Designing a nanobody against a DUF1653 domain-containing protein

How does a binder grip a surface where negatively charged glutamates lie among histidines, valines, a tryptophan and exposed backbone? Polar groups that lose their water need new partners, while nonpolar groups need a close fit. That is the problem posed by this site on a DUF1653 domain-containing protein from Emdodecavirus.

Target sequence: MIKSYDEITPGYWYMFTSHRPGYTVVQVMIGAFGEWDGVKMVYTIGADEPHEIEVYVPEQFICEVPSPISL

Starting nanobody: EVQLLESGGGLVQAGDSLRLSCAASGRTSSISIMGWFRQAPGKEREFVAAIVSDNDNTYYADSVKGRFTISRDNAKNTVYLQMNSLKPEDTAIYYCAADVSSIISLRRFRRNPDYWGQGTQVTVSS

This is the structural model for those sequences.
């Protein structure tokens, strides 16, 4: 079980969503602009902006996955 | 613009409980984080608790974990701070705060939230 943010490496992850039962794929990345330079960030599907990873708890991150096939 | 109005402060004795409320008005749909800070006389303002609007995840300063609980009423844009097992060192002016940033960050909220209330005094006597 994931218990710290350090275990959540940049890439794609299954993440459990607390609003709606189930999992979604998110992209974990390191920010590269302004105050976000070097900060671990999370993009959810359909989002215009990433959020800092602390918005989520580590236990929501289930496992790393290959880059998804998307069209 | 967002306006924040705190209520529920007062004088209580050590070991008592108290519940603070913060009502948000104005452009409340843009609020991404709400929370509480406090400032004791002669000290710097410090983070107490926060709740993220999207997922209701909650965050607490170490000094209040297990004693304070933040919660939200979705229908009324109101956030509550339930303070249990109060100690004299909890004496402070408690401020409601809100963030509207499109990038949601607890670090940024703890450092400098976008909006502040006027504060409500909590005094805990021994």

All structures and binding effects here are model predictions, not experimental findings. Residues are numbered sequentially along each chain, without an antibody numbering scheme.

At the start, the binder's CDR2 loop hydrogen bonds to target His19, Glu54 and Val55. Its CDR3 loop runs along target His51 and Glu52 and reaches Trp36 and the surrounding glutamates. Each design is made from, and compared with, the parent sequence, meaning the best one so far.

What follows from Ile103Asn + Ser105Gly + Arg107Pro in CDR3? Predicted affinity decreases. In the parent sequence, Ile103 and Ser105 rest on target Trp36, while Ser105 and the Arg107 backbone hydrogen bond to target Glu52. The variant has no reliable bound structure, so its contacts are unknown. Lost nonpolar surface, a missing hydroxyl and proline's lack of a backbone NH could each contribute.

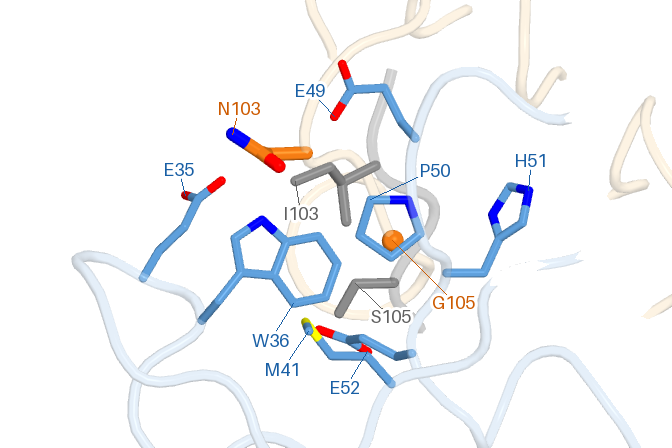
Ile103Asn and Ser105Gly near target Trp36, Glu49 and Glu52, with old side chains in gray, new ones in orange and target residues in blue. Dashes in these pictures mark polar contacts in a single prediction; the discussion ignores those that don't recur across predictions.

How does Ile104Asn + Arg108Ile, also in CDR3, fare? The predicted effect is negative, and the binder cannot be placed with confidence. Ile104 originally lies against target His51 and Val55, and Arg108 against target Trp36. Both substitutions may disturb that packing, but their effects cannot be separated.

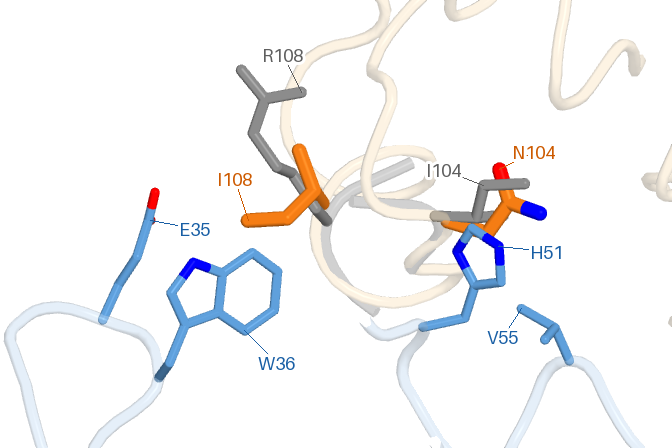
Ile104Asn and Arg108Ile beside target Trp36, His51 and Val55.

What does Ser102Pro + Ile103Phe do in the same loop? It is computed to be unfavorable. Ser102 only grazes target Glu49 and His51, whereas Ile103 fits against target Trp36 and Glu49. Proline could restrict the loop, or the phenyl ring could crowd its neighbors, though no dependable pose is available to check either idea.

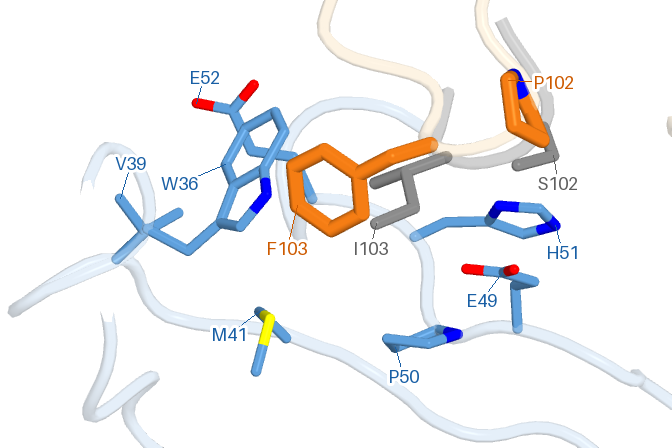
Ser102Pro and Ile103Phe with target Trp36, Glu49 and His51.

What happens when Val52Trp + Asn57Val + Arg107Thr alters both loops? Predicted affinity falls, and the binding geometry is uncertain. Binder Val52, at the edge of target Val55, becomes much bulkier. Valine at 57 cannot reproduce asparagine's hydrogen bond to the target Val55 backbone, and threonine at 107 is probably too short to reach the target Glu35 backbone as arginine does.

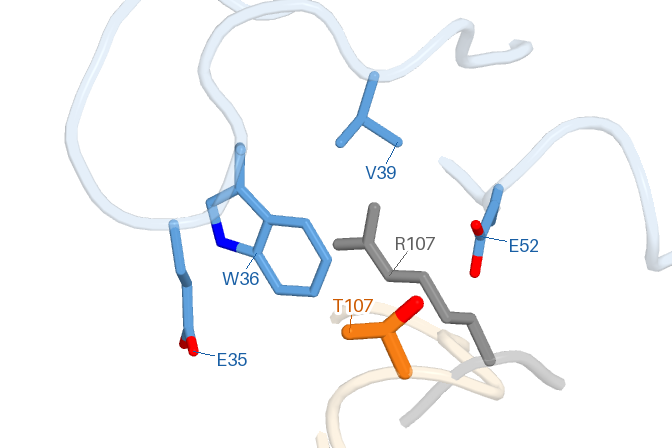
Arg107Thr near target Glu35, Trp36 and Glu52.

How does Ile104His + Arg107Ser in CDR3 compare? Predicted affinity increases, and this design becomes the parent sequence. His104 keeps the backbone hydrogen bonds to target His51 and Glu52 and still lies against His51, though no longer against target Val55. Ser107 gives up the bond to the target Glu35 backbone, but now engages target Glu52 through its side chain as well as its backbone. A short hydroxyl group plausibly suits this nearby carboxylate.

Elsewhere, binder Val52 gains contact with target Val55 as Leu106 loses it, and Ser102 gains a hydrogen bond to target Glu49. The credit belongs to the two substitutions jointly.

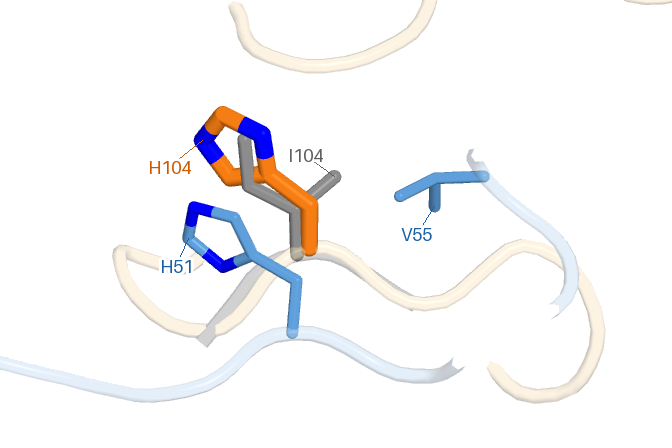
Ile104His beside target His51 and Val55.

What is the effect of Asn55Asp in CDR2? It is computed to be favorable and is carried forward. Asn55 bonds through its backbone to target Ser18 and His19, and through its side chain to the target Val55 backbone. Asp55 keeps the His19 link, settles against target Thr17 and His19, and hydrogen bonds to target Gln60 and the Ser18 backbone, leaving Val55. Aspartate is nearly the same size but carries a second acceptor oxygen, which may better match the donors in this corner.

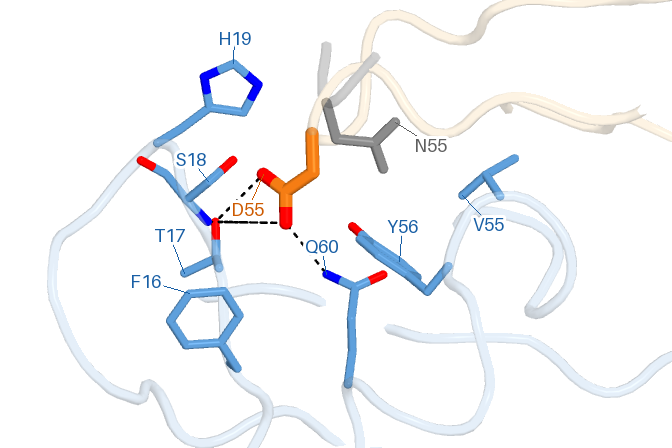
Asn55Asp among target Thr17, Ser18, His19, Val55 and Gln60.

What comes of His104Leu in CDR3? Predicted affinity decreases. Leucine retains the packing against target His51 and the backbone bonds to target His51 and Glu52, so the contacts do not explain the result. Histidine's flat, polar ring may simply suit this spot better than an aliphatic group.

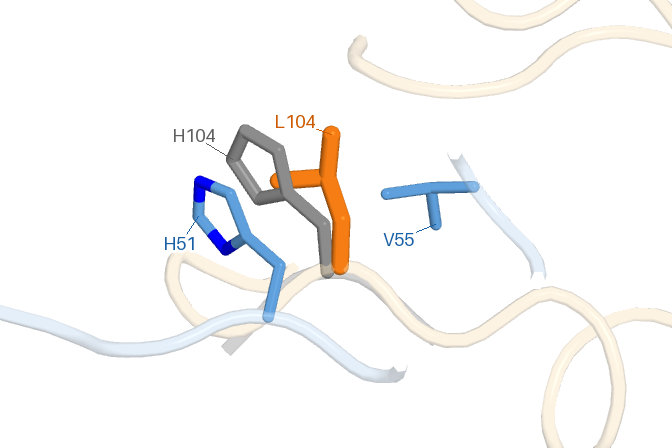
His104Leu next to target His51 and Val55.

Where does Asp55Asn + Asn57Arg in CDR2 lead? The predicted effect is strongly negative, with no trustworthy pose. The first substitution reverses a favorable change. The second puts a long cation in place of Asn57, which touches target Val57 and hydrogen bonds to target Gln60 and the Val55 backbone. Together they probably disrupt the polar network around Gln60.

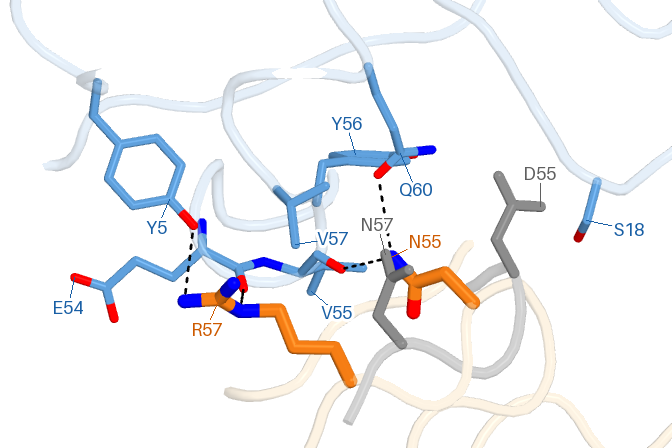
Asp55Asn and Asn57Arg with target Ser18, Val55, Val57 and Gln60.

How does the interface respond to Ser102Asn in CDR3? Predicted affinity is essentially unchanged, and the parent sequence stays. Serine's hydrogen bond to target Glu49 gives way to glancing contact with target Glu49 and His51, suggesting that this particular bond contributes little.

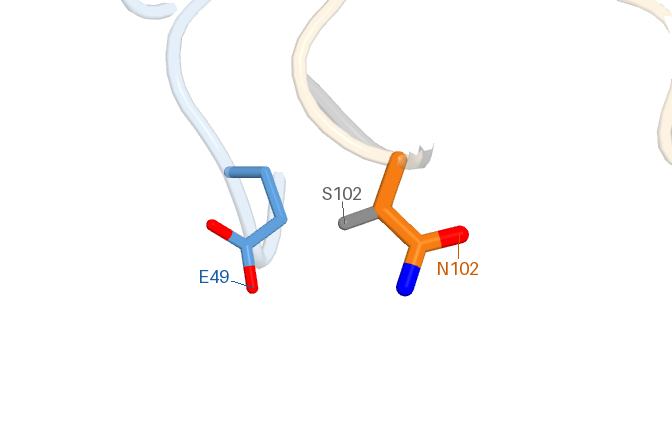
Ser102Asn beside target Glu49.

What about Ser53Asp + Ser105Pro + Arg110Pro, spanning both loops? This design is computed to be highly unfavorable, and its placement is unresolved. Ser53 only brushes target His19, but Ser105 packs against target Trp36 and hydrogen bonds to target Glu52, and Arg110 forms a salt bridge with target Glu54. Prolines can supply neither polar interaction and may also distort CDR3.

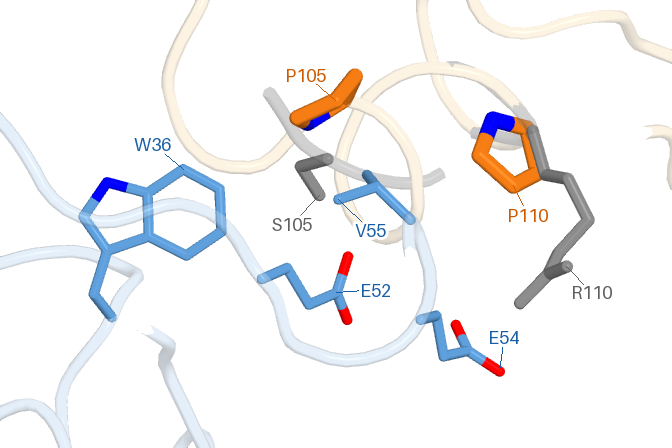
Ser105Pro and Arg110Pro, laid onto the earlier design's pose, near target Trp36, Glu52 and Glu54.

What results from His104Asn + Leu106Thr in CDR3? Predicted affinity drops sharply. In the parent sequence, His104 lies against target His51 and Leu106 against target Glu54, and both bond to target Glu52 through their backbones. Smaller polar side chains might support this stretch less well, although no reliable complex emerges to show it.

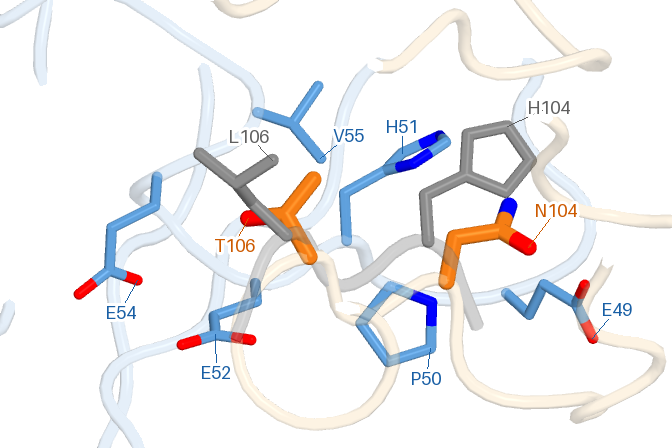
His104Asn and Leu106Thr with target His51, Glu52 and Glu54.

How does Ser53Pro + Tyr59Phe + Ser102Arg, across CDR2 and CDR3, perform? The predicted effect is positive, and all three substitutions enter the parent sequence. Arg102 replaces serine's hydrogen bond to target Glu49 with packing and a salt bridge. Phe59 loses tyrosine's bonds to the backbone of target Glu54 and Val55, but now covers target Val57 as well as Val55. Pro53 makes no lasting contact, where serine skimmed target His19.

Binder Asp55 also gains a bond to the target Ser18 side chain, while Asn57, Ile103 and Leu106 lose their packing against target Val57, Phe33 and Glu54, respectively. Charge pairing and a nonpolar ring over valines are plausible benefits, but no substitution is tested alone.

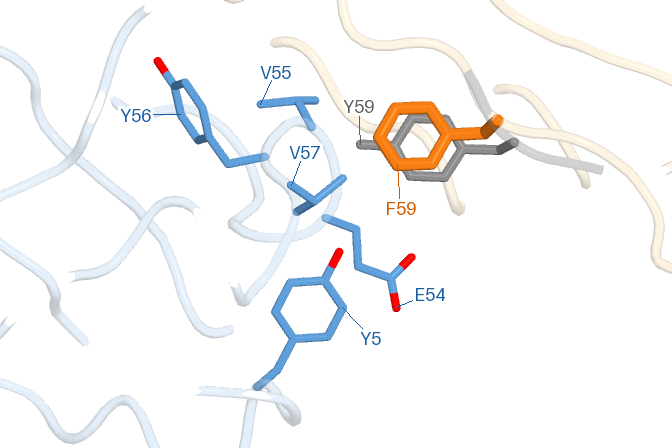
Tyr59Phe near target Glu54, Val55 and Val57.

What does Asp54Leu do in CDR2? Predicted affinity decreases greatly. Asp54 contacts target Val55 and Tyr56, whereas leucine keeps only Tyr56. New contacts appear elsewhere, including binder Asn57 against target Val57 and His104 against target Val55, so the size of the loss is hard to explain from contacts. Aspartate may help to shape the CDR2 turn.

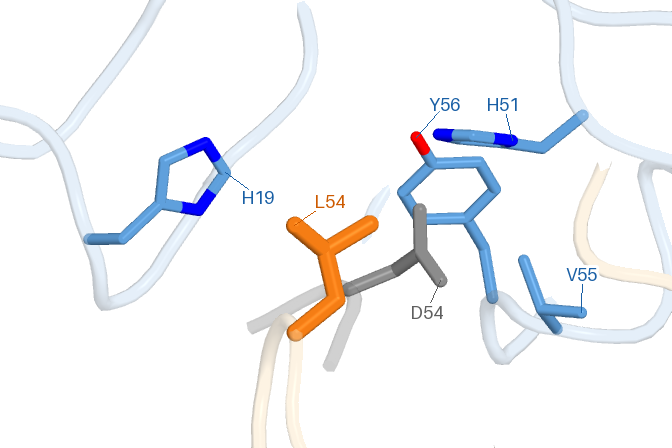
Asp54Leu among target His19, Val55 and Tyr56.

How does Asp54Pro + Ser105Asn, one substitution in each loop, turn out? It is computed to be strongly unfavorable. Pro54 meets target His19 instead of Val55 and Tyr56. Asn105 still lies against target Trp36 and Glu52 but lacks serine's hydrogen bond to the latter. Binder Asp55 also loses a bond to target Ser18, and Phe59 leaves target Val55. Either substitution could be responsible.

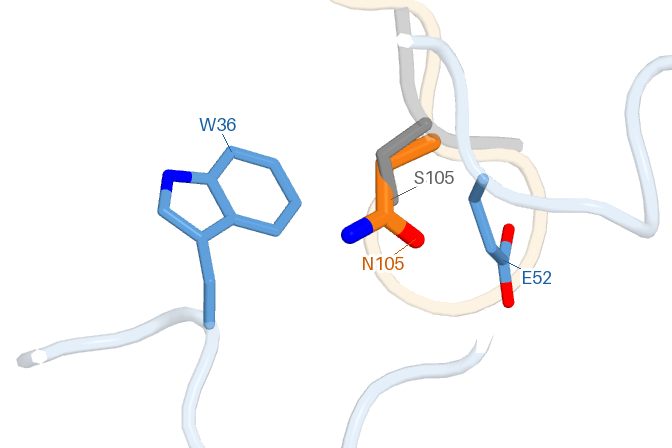
Ser105Asn beside target Trp36 and Glu52.

What is the outcome of His104Tyr in CDR3? The predicted effect is negative. Tyrosine preserves the backbone bonds and the packing against target His51, and it also reaches target Val55. Meanwhile, binder Asp54 loses contact with target Val55 and Tyr56, which suggests that the larger ring is accommodated at the expense of CDR2.

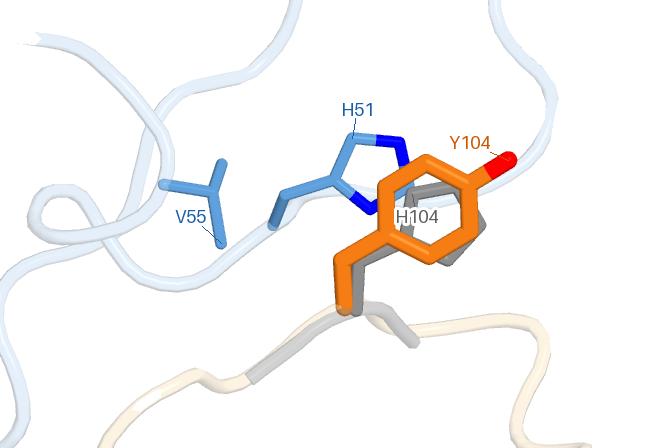
His104Tyr with target His51 and Val55.

What happens with Asp54Tyr + Ser107Asn in CDR2 and CDR3? There is a large decrease in predicted affinity, and no well-defined binding mode. Tyrosine may be too bulky for the place Asp54 occupies beside target Val55 and Tyr56. Asparagine, in turn, may miss the geometry of serine's hydrogen bond to target Glu52.

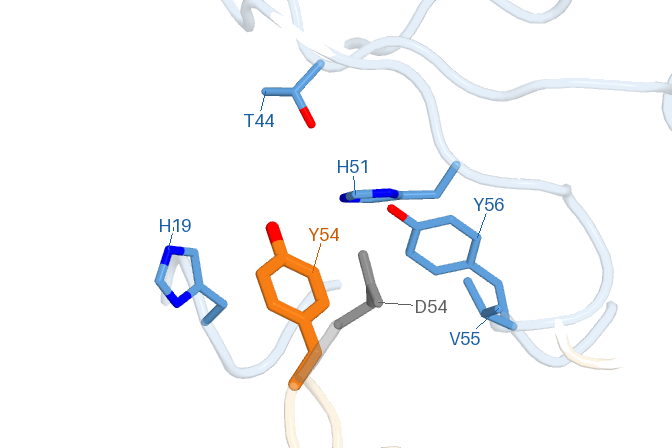
Asp54Tyr near target His19, His51, Val55 and Tyr56.

How does Asp55Val + Ser105Leu + Ser107Arg, again in both loops, compare? The predicted effect is markedly negative. Valine cannot make Asp55's side-chain hydrogen bonds to target Ser18, His19 and Gln60, and the serine hydroxyls that hold target Glu52 disappear too. The new contacts cannot be assigned reliably, but weakened polar anchoring in both loops is a likely cause.

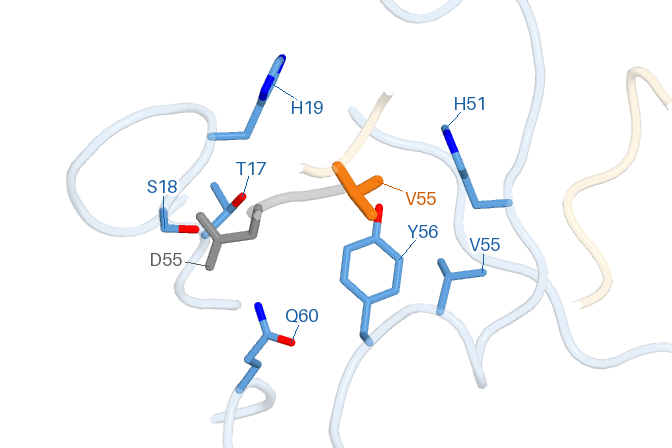
Asp55Val among target Thr17, Ser18, His19 and Gln60.

What follows from His104Thr in CDR3? It is computed to be very unfavorable. Threonine keeps histidine's contacts, adds a hydrogen bond to target His51 and touches target Val55. However, binder Asp54 separates from target Val55 and Tyr56, and Phe59 from target Val57. As with tyrosine, local gains accompany losses in CDR2, so excess bulk alone cannot explain the preference at 104.

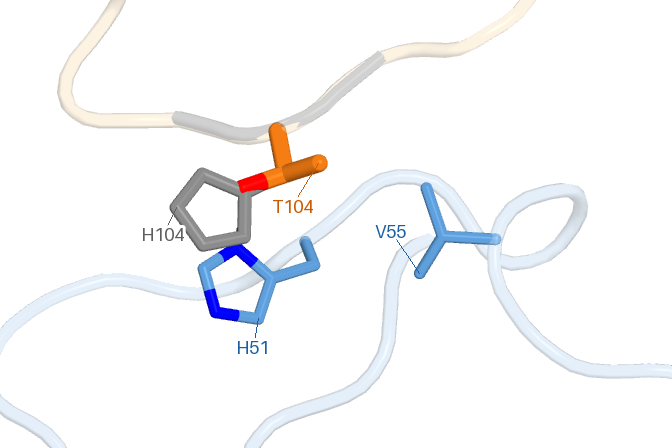
His104Thr next to target His51 and Val55.

The best design overall carries Ser53Pro + Asn55Asp + Tyr59Phe + Ser102Arg + Ile104His + Arg107Ser. It is predicted to be far more favorable than the starting nanobody, although confidence in its modelled interface is only moderate.

Final sequence: EVQLLESGGGLVQAGDSLRLSCAASGRTSSISIMGWFRQAPGKEREFVAAIVPDDDNTFYADSVKGRFTISRDNAKNTVYLQMNSLKPEDTAIYYCAADVSRIHSLSRFRRNPDYWGQGTQVTVSS

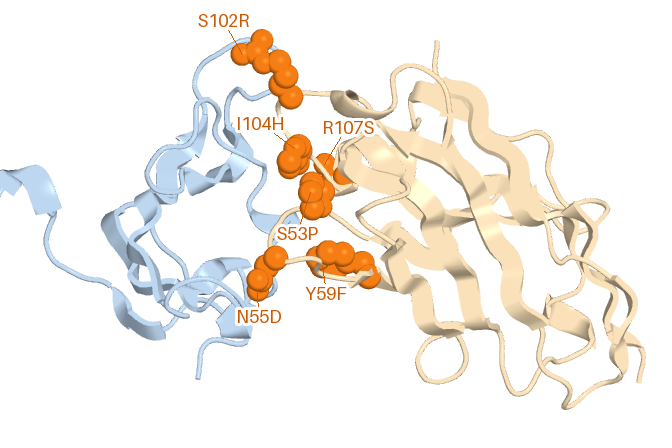
The whole final complex, with the target in pale blue, the binder in pale orange and side chains that differ from the start as orange spheres.

What, then, does this target want from a binder? In CDR3, the predictions favor a backbone that hydrogen bonds along target His51 and Glu52, with small hydroxyl side chains at 105 and 107 meeting the Glu52 carboxylate. Histidine is preferred at 104 over leucine, tyrosine and threonine, perhaps for its combination of shape and polarity. Around this core, Ile103 supplies nonpolar packing against target Trp36, while Arg102 and Arg108 pair with target Glu49 and Glu35, respectively.

In CDR2, the predictions favor aspartate at 55 facing target Ser18, His19 and Gln60, and another aspartate at 54 beside target Val55 and Tyr56. Binder Asn57 extends the hydrogen bonding, and binder Val52 and Phe59 offer nonpolar surface to the target's valines.

The predictions argue against hydrophobic replacements at binder position 54 and, from combined substitutions only, against prolines in CDR3 or the loss of Ser105 and Ser107. They also discourage gaining a contact in one loop at the cost of the other loop's fit.